# Side-chain variants of a minibinder against a phage XkdN-like protein

The target is a phage XkdN-like protein from bacteria.

Target sequence: MALLTREDILNYNDIKTEIVPVPEWGGEVKVKGLTAGERDKWEASLYSTKRHGNSFEIVSNRDNLRAKFIAVSVVDDKGKLLFTSGDIEALAKKSAAPVDRIFSVAQRLSGMSDNDVEELEKNLNGDQKDISITV

Starting binder sequence: VDADENLTPEELRKLRQLVEFLKEEVRKLYREAKKPRHRRIARRVIRVAERAARKRSRKLLARALKLFARLMRAMAQ

This is the structural model for those sequences.
């Protein structure tokens, strides 16, 4: 197996898509996996840090979590995002079943599974073994 | 990852404040959690955040925040 070059990696579109039936809306949607940058941005959108004077705080922001994910994963025939951030509240008002179906597919295409939480737990356990010596 | 970082006083104050707020947000998730697995992850986030404060480690805080985000995603399923 040969090492990939910079051009091999950067010129190859590795983003997968899948057609998801949505009979509740009378059709189907095309769903793409998130890029690494999109995943980082979406995860970061689930909380905010605020500076108020000399204070810093964290506030969770789970509002419209699924709708936010859909807005960065549903695309048209040309691969262009179908929705904008202005559509998130409208998407959040749709029936939960089709929204959850699309969300589930988008997570799978993005490599977001129960395993990634378990893998992070394993890494933290390994860190605990390494760290315990210094405490 | 457990190496002490050379933080400015402002950075250290920010780190400690973020750790305390993160712990409080995670406690809210713990109370909401329906599955024992989610409660275990919540406890793990708190432990990592506490370690970040003890070790003065922004890397450990970043790991705690990543786990926090993944917990929120897992609880949404």
């Amino acid at each position: 197996m040969a090492l990939l070059t910079r051009e091999d990696i950067l010129n190859y579109n590795d983003i997968k898509t899948e057609i998801v039936p949505v009979p509740e809306w009378g059709g189907e949607v095309k769903v793409k996996g998130l890029t690494a940058g999109e995943r980082d941005k979406w995860e970061a959108s689930l909380y905010s840090t605020k500076r108020h004077g000399n204070s810093f705080e964290i506030v969770s922001n789970r509002d419209n979590l699924r709708a936010k994910f859909i807005a960065v994963s549903v695309v048209d025939d040309k691969g262009k995002l179908l929705f904008t951030s202005g559509d998130i509240e409208a998407l959040a008002k749709k029936s939960a079943a089709p929204v959850d179906r699309i969300f589930s597919v988008a997570q799978r295409l993005s490599g977001m599974s129960d395993n990634d939480v378990e893998e992070l737990e394993k890494n933290l356990n390994g860190d605990q073994k390494d760290i315990s010596i210094t405490v | 990852v457990d190496a002490d970082e050379n933080l400015t006083p402002e950075e250290l104050r920010k780190l400690r404040q973020l750790v305390e707020f993160l712990k409080e947000e995670v406690r809210k998730l713990y109370r909401e959690a329906k599955k024992p697995r989610h409660r275990r992850i919540a406890r793990r986030v708190i432990r990592v955040a506490e370690r970040a404060a003890r070790k003065r480690s922004r890397k450990l805080l970043a790991r705690a925040l990543k786990l926090f985000a993944r917990l929120m995603r897992a609880m949404a399923q």

However plausible they seem, all structures and binding effects described here are computed predictions, not measurements.

1. The Leu29→Ala candidate, set against the starting design as baseline, is predicted to be a far weaker binder. Leu29, in the binder's first helix, rests against target Arg62, and with alanine the binder cannot be placed reliably. A methyl group is probably too short to supply that packing.

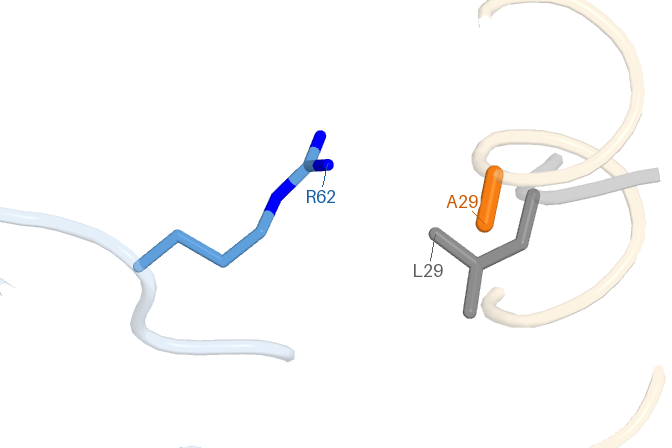
Leu29→Ala beside target Arg62, with the old side chain in gray, the new one in orange and the target residue in blue. Each close-up shows one of several predicted models, with close polar atoms joined by dashes; the text goes by what most predictions agree on, which may be fewer bonds.

2. Swapping in Glu32→Gln is expected to weaken binding. Glu32, also in helix 1, forms a salt bridge with target Arg62. The candidate's binding arrangement is uncertain, but glutamine keeps the size of glutamate while dropping its charge, which suggests that the charge matters.

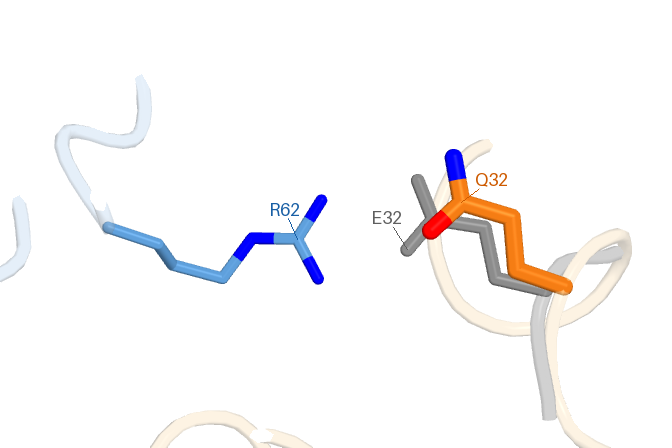
Glu32→Gln beside target Arg62, with the candidate superimposed on the baseline's pose.

3. The mutation modeled here is Arg73→Thr, and it appears to enhance binding. In helix 3, the arginine touches target Trp42, Gln107 and Met112, hydrogen-bonds to Gln107 and the Ser113 backbone, and pairs with Asp116. Threonine simply hydrogen-bonds to target Trp42, while binder Ala69 gains packing against target Leu46 and Tyr47, and binder Leu22 against target Ile58. Despite some losses elsewhere, the smaller residue may let the helix settle better. This candidate becomes the baseline.

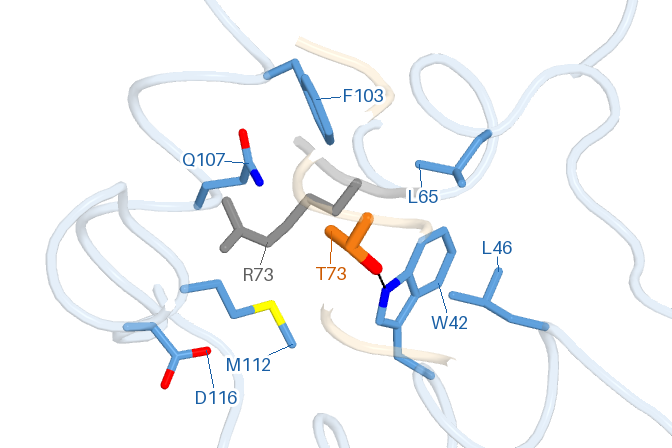
Arg73→Thr among target residues including Trp42, Gln107, Met112 and Asp116.

4. Compared with the baseline, the Leu67→Met candidate is computed to be a roughly equivalent binder. Leu67 in helix 3 lies against target Leu120, and methionine reaches Leu124 as well. Either hydrophobic side chain seems to suit these helical leucines, and the baseline keeps Leu67.

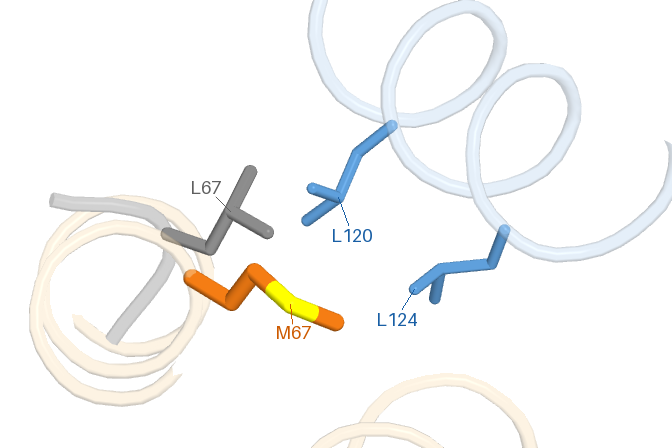
Leu67→Met beside target Leu120 and Leu124.

5. Introducing Ala69→Val is predicted to leave a much weaker binder. Ala69 in helix 3 fits against target Glu43, Leu46 and Tyr47, whereas valine yields no dependable model of the complex. Its branched side chain probably needs more room than this close approach allows.

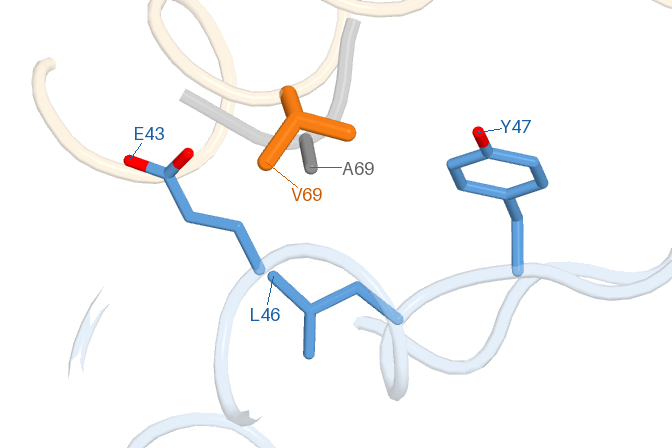
Ala69→Val beside target Glu43, Leu46 and Tyr47.

6. When Phe21→Ile is modeled, it appears to impair binding. Phe21 in helix 1 lies along Glu57 and Ile58 of a target strand. Isoleucine keeps both contacts and adds target Phe56, but binder Gln17 loses its hydrogen bond to the Phe56 backbone and binder Leu18 leaves Ile58. Branching near the backbone may disturb how helix and strand meet.

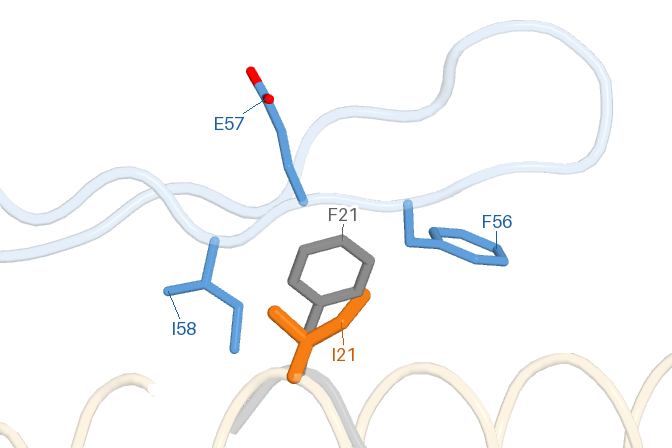
Phe21→Ile beside target Phe56, Glu57 and Ile58.

7. The Glu25→Tyr candidate is predicted to bind far more weakly than the baseline. Glu25 in helix 1 only grazes target Ile58 and Ser60, so its contacts say little about so large a drop. The candidate cannot be positioned with confidence, perhaps because the ring crowds the target strand.

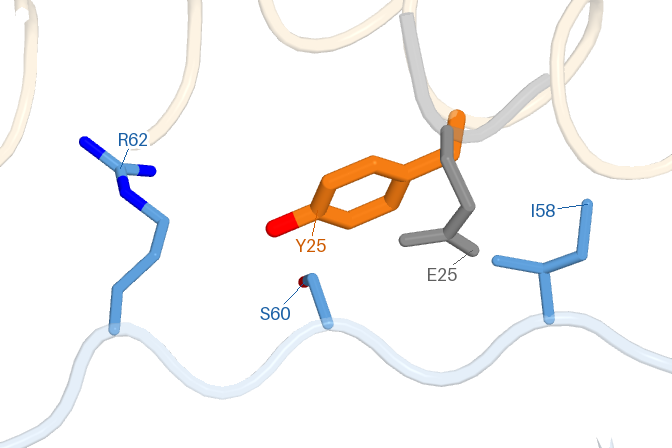
Glu25→Tyr near target Ile58, Ser60 and Arg62, with the candidate superimposed on the baseline's pose.

8. Swapping in Arg13→Ala is expected to give a weaker binder. Arg13 in helix 1 hydrogen-bonds to the backbone of Asn54 in a target loop, while alanine makes no lasting target contact. Gains elsewhere, including a hydrogen bond from binder His38 to target Asp114, apparently fail to replace this long-reaching donor.

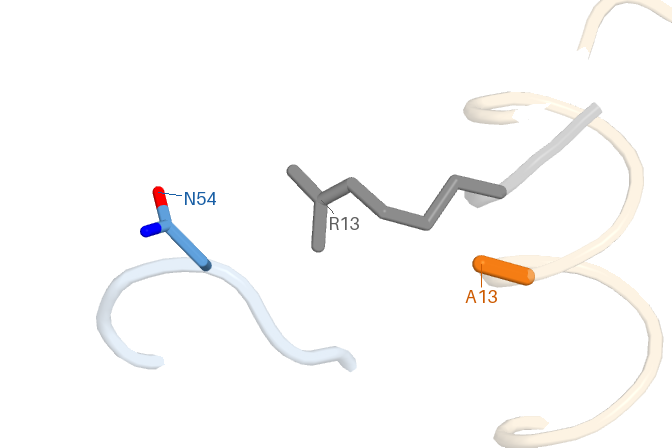
Arg13→Ala beside target Asn54.

9. The mutation modeled in this case is Ala76→Met, and it appears to impair binding. Near the end of helix 3, Ala76 sits against target Leu65 and Phe103. Methionine retains both, adding contact with target Trp42 and a backbone hydrogen bond to target Arg66. These gains do not explain the decline, though fitting a long, flexible side chain here may carry a cost.

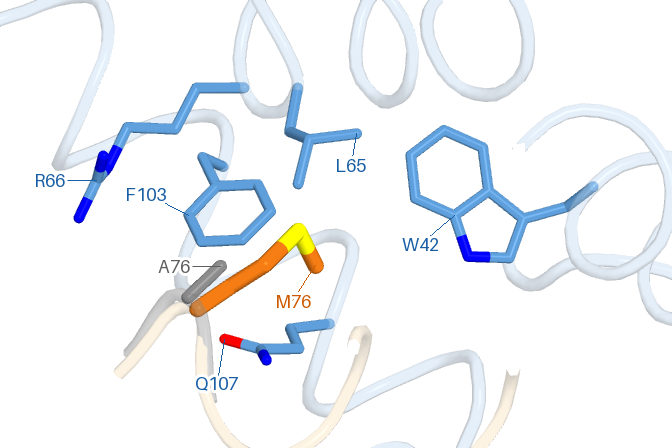
Ala76→Met among target Trp42, Leu65, Arg66, Phe103 and Gln107.

10. Set against the baseline, the Met72→Gln candidate is computed to be a far weaker binder. Met72 in helix 3 nestles among target Leu46, Ser60 and Arg62, and glutamine leaves the binding arrangement unresolved. The two are similar in length, so the likely cost is a polar amide where nonpolar packing is needed.

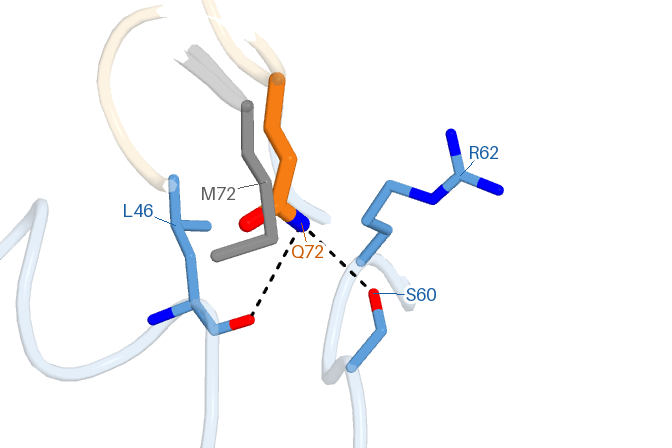
Met72→Gln beside target Leu46, Ser60 and Arg62.

11. Introducing Met72→Phe is predicted to weaken binding greatly. No trustworthy arrangement replaces methionine's contacts with target Leu46, Ser60 and Arg62. Taken with the glutamine result, this suggests that the site needs a side chain that is slender and flexible as well as hydrophobic.

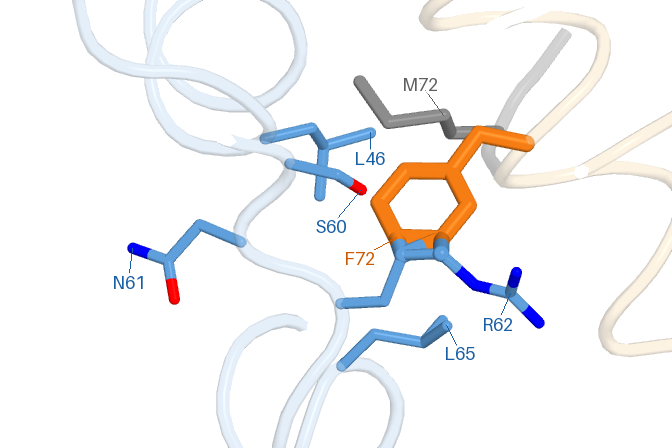
Met72→Phe among target Leu46, Ser60, Asn61, Arg62 and Leu65.

12. In the model, Arg37→Lys appears to leave binding essentially unaffected. Arg37 in helix 2 only brushes target Glu118 and Glu121, while lysine lies against target Asp114. Both offer a positive charge to this acidic stretch, which may make them interchangeable. Arg37 stays.

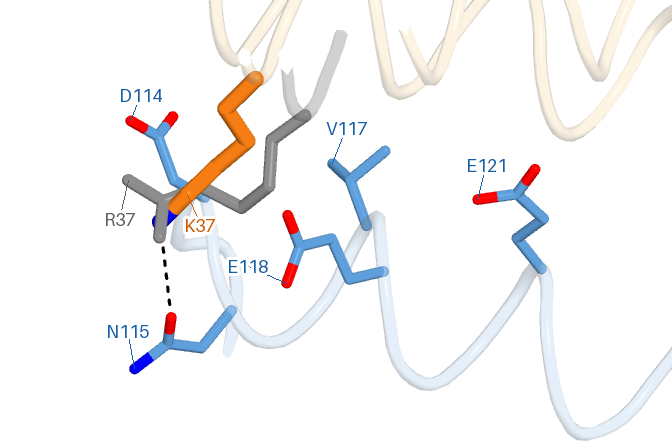
Arg37→Lys near target residues including Asp114, Glu118 and Glu121.

13. The Ala76→Gln candidate is predicted to be a much weaker binder than the baseline. Glutamine touches target Leu65 and Phe103 just as alanine does. Since methionine incurs a smaller penalty, a reasonable inference is that bulk is unwelcome here and that polarity against these hydrophobic residues adds to the cost.

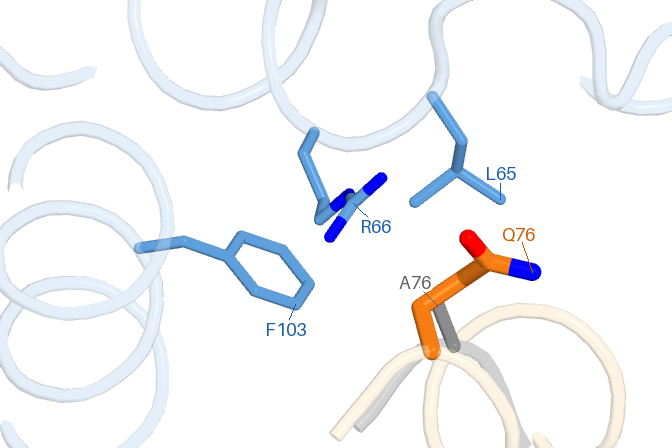
Ala76→Gln beside target Leu65, Arg66 and Phe103.

14. Swapping in Val1→Asn is expected to give a stronger binder. Neither residue, in the binder's N-terminal loop, holds a steady contact with the target. A salt bridge appears between binder Lys66 and target Asp40, but the contacts do not show how the mutation would cause it. Asn1 joins Thr73 in the baseline.

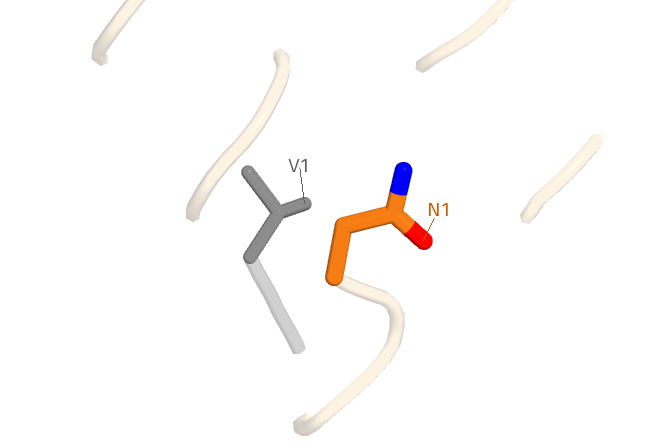
Val1→Asn, with the previous binder superimposed on the new pose and no target residue near enough to draw.

15. The next mutation modeled is Lys14→Ala, and it appears to impair binding severely. Both residues touch target Phe56 from helix 1, but lysine's long hydrocarbon stem probably covers the ring better. The hydrogen bond from binder Arg13 to target Asn54 and the salt bridge from binder Lys66 to target Asp40 also disappear.

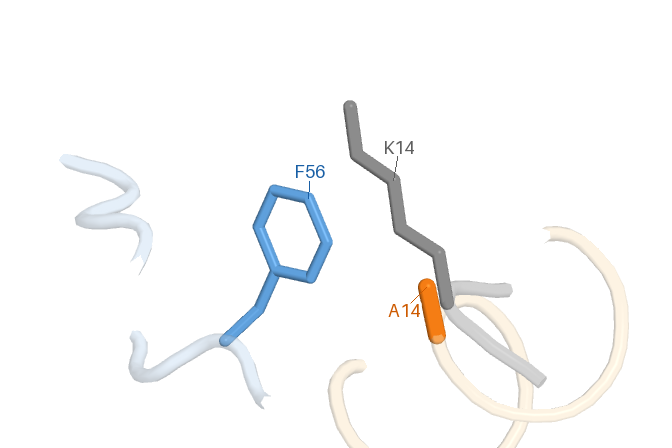
Lys14→Ala beside target Phe56.

16. The Glu50→Asp candidate is computed to bind about as well as the baseline. This helix 2 position makes no persistent target contact with either acid, so shortening the side chain presumably matters little. Glu50 is retained.

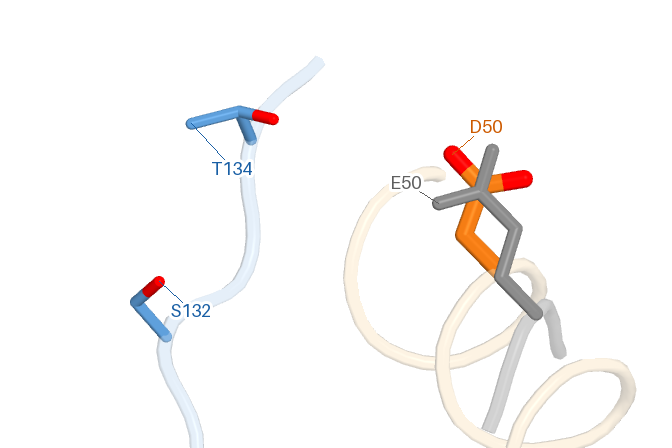
Glu50→Asp with target Ser132 and Thr134.

17. Introducing Phe21→Ser is predicted to strengthen binding. Serine keeps the contacts with target Glu57 and Ile58 and adds a hydrogen bond to the Ile58 backbone. Binder Leu22 leaves Ile58, but binder Glu25 now rests against it and hydrogen-bonds to target Ser60. A small hydroxyl side chain seems to suit the strand's exposed backbone better than phenylalanine or isoleucine does. Ser21 enters the baseline.

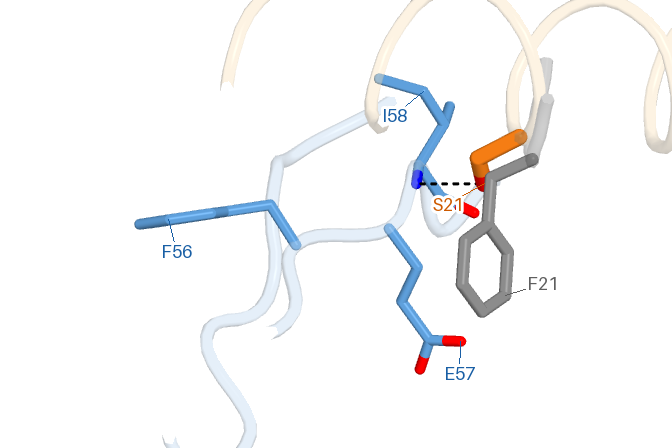
Phe21→Ser beside target Phe56, Glu57 and Ile58.

18. When Ala69→Tyr is modeled, it appears to impair binding sharply. Tyrosine still touches target Glu43 and Leu46, and hydrogen-bonds to Glu43, but gives up alanine's contact with target Tyr47. Binder Ser21 and Leu65 also lose their packing against target Ile58. As with valine, the added volume probably prevents a close fit.

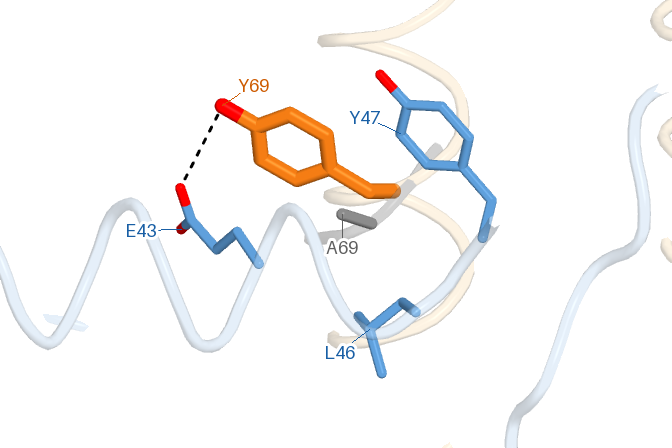
Ala69→Tyr beside target Glu43, Leu46 and Tyr47.

The best design in the series carries Val1→Asn, Phe21→Ser and Arg73→Thr. Its interface is modeled with confidence, and it is predicted to bind far better than the starting design.

Final binder sequence: NDADENLTPEELRKLRQLVESLKEEVRKLYREAKKPRHRRIARRVIRVAERAARKRSRKLLARALKLFARLMTAMAQ

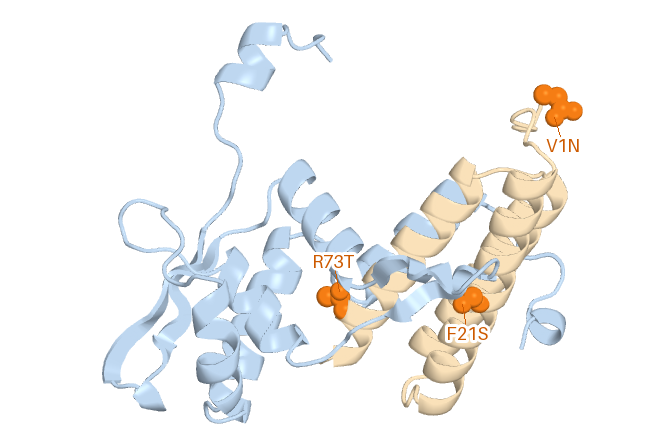
The whole final complex, with the target in pale blue, the binder in pale orange and the side chains that differ from the start as orange spheres.

Along binder helix 1, the predictions favor hydrogen bonds to the target's backbone, from Arg13 to Asn54, from Gln17 to Phe56 and from a small Ser21 to Ile58. They also favor the long Lys14 against target Phe56, Glu25 beside target Ser60, and both Leu29 and a negatively charged Glu32 at target Arg62.

In helix 3, the predictions favor a close fit, with alanine at 69 and 76, flexible, nonpolar methionine at 72 and compact threonine at 73, next to target Trp42. There is more latitude at binder position 67, which accepts leucine or methionine, and at 37 in helix 2, where arginine or lysine faces the target's acidic stretch. Asparagine is preferred at position 1 for no evident reason.

The changes to avoid, on these predictions, are added bulk at binder positions 25, 69 and 76, an amide or a ring at 72, isoleucine at 21, loss of the charge at 32, and truncation to alanine at 13, 14 or 29.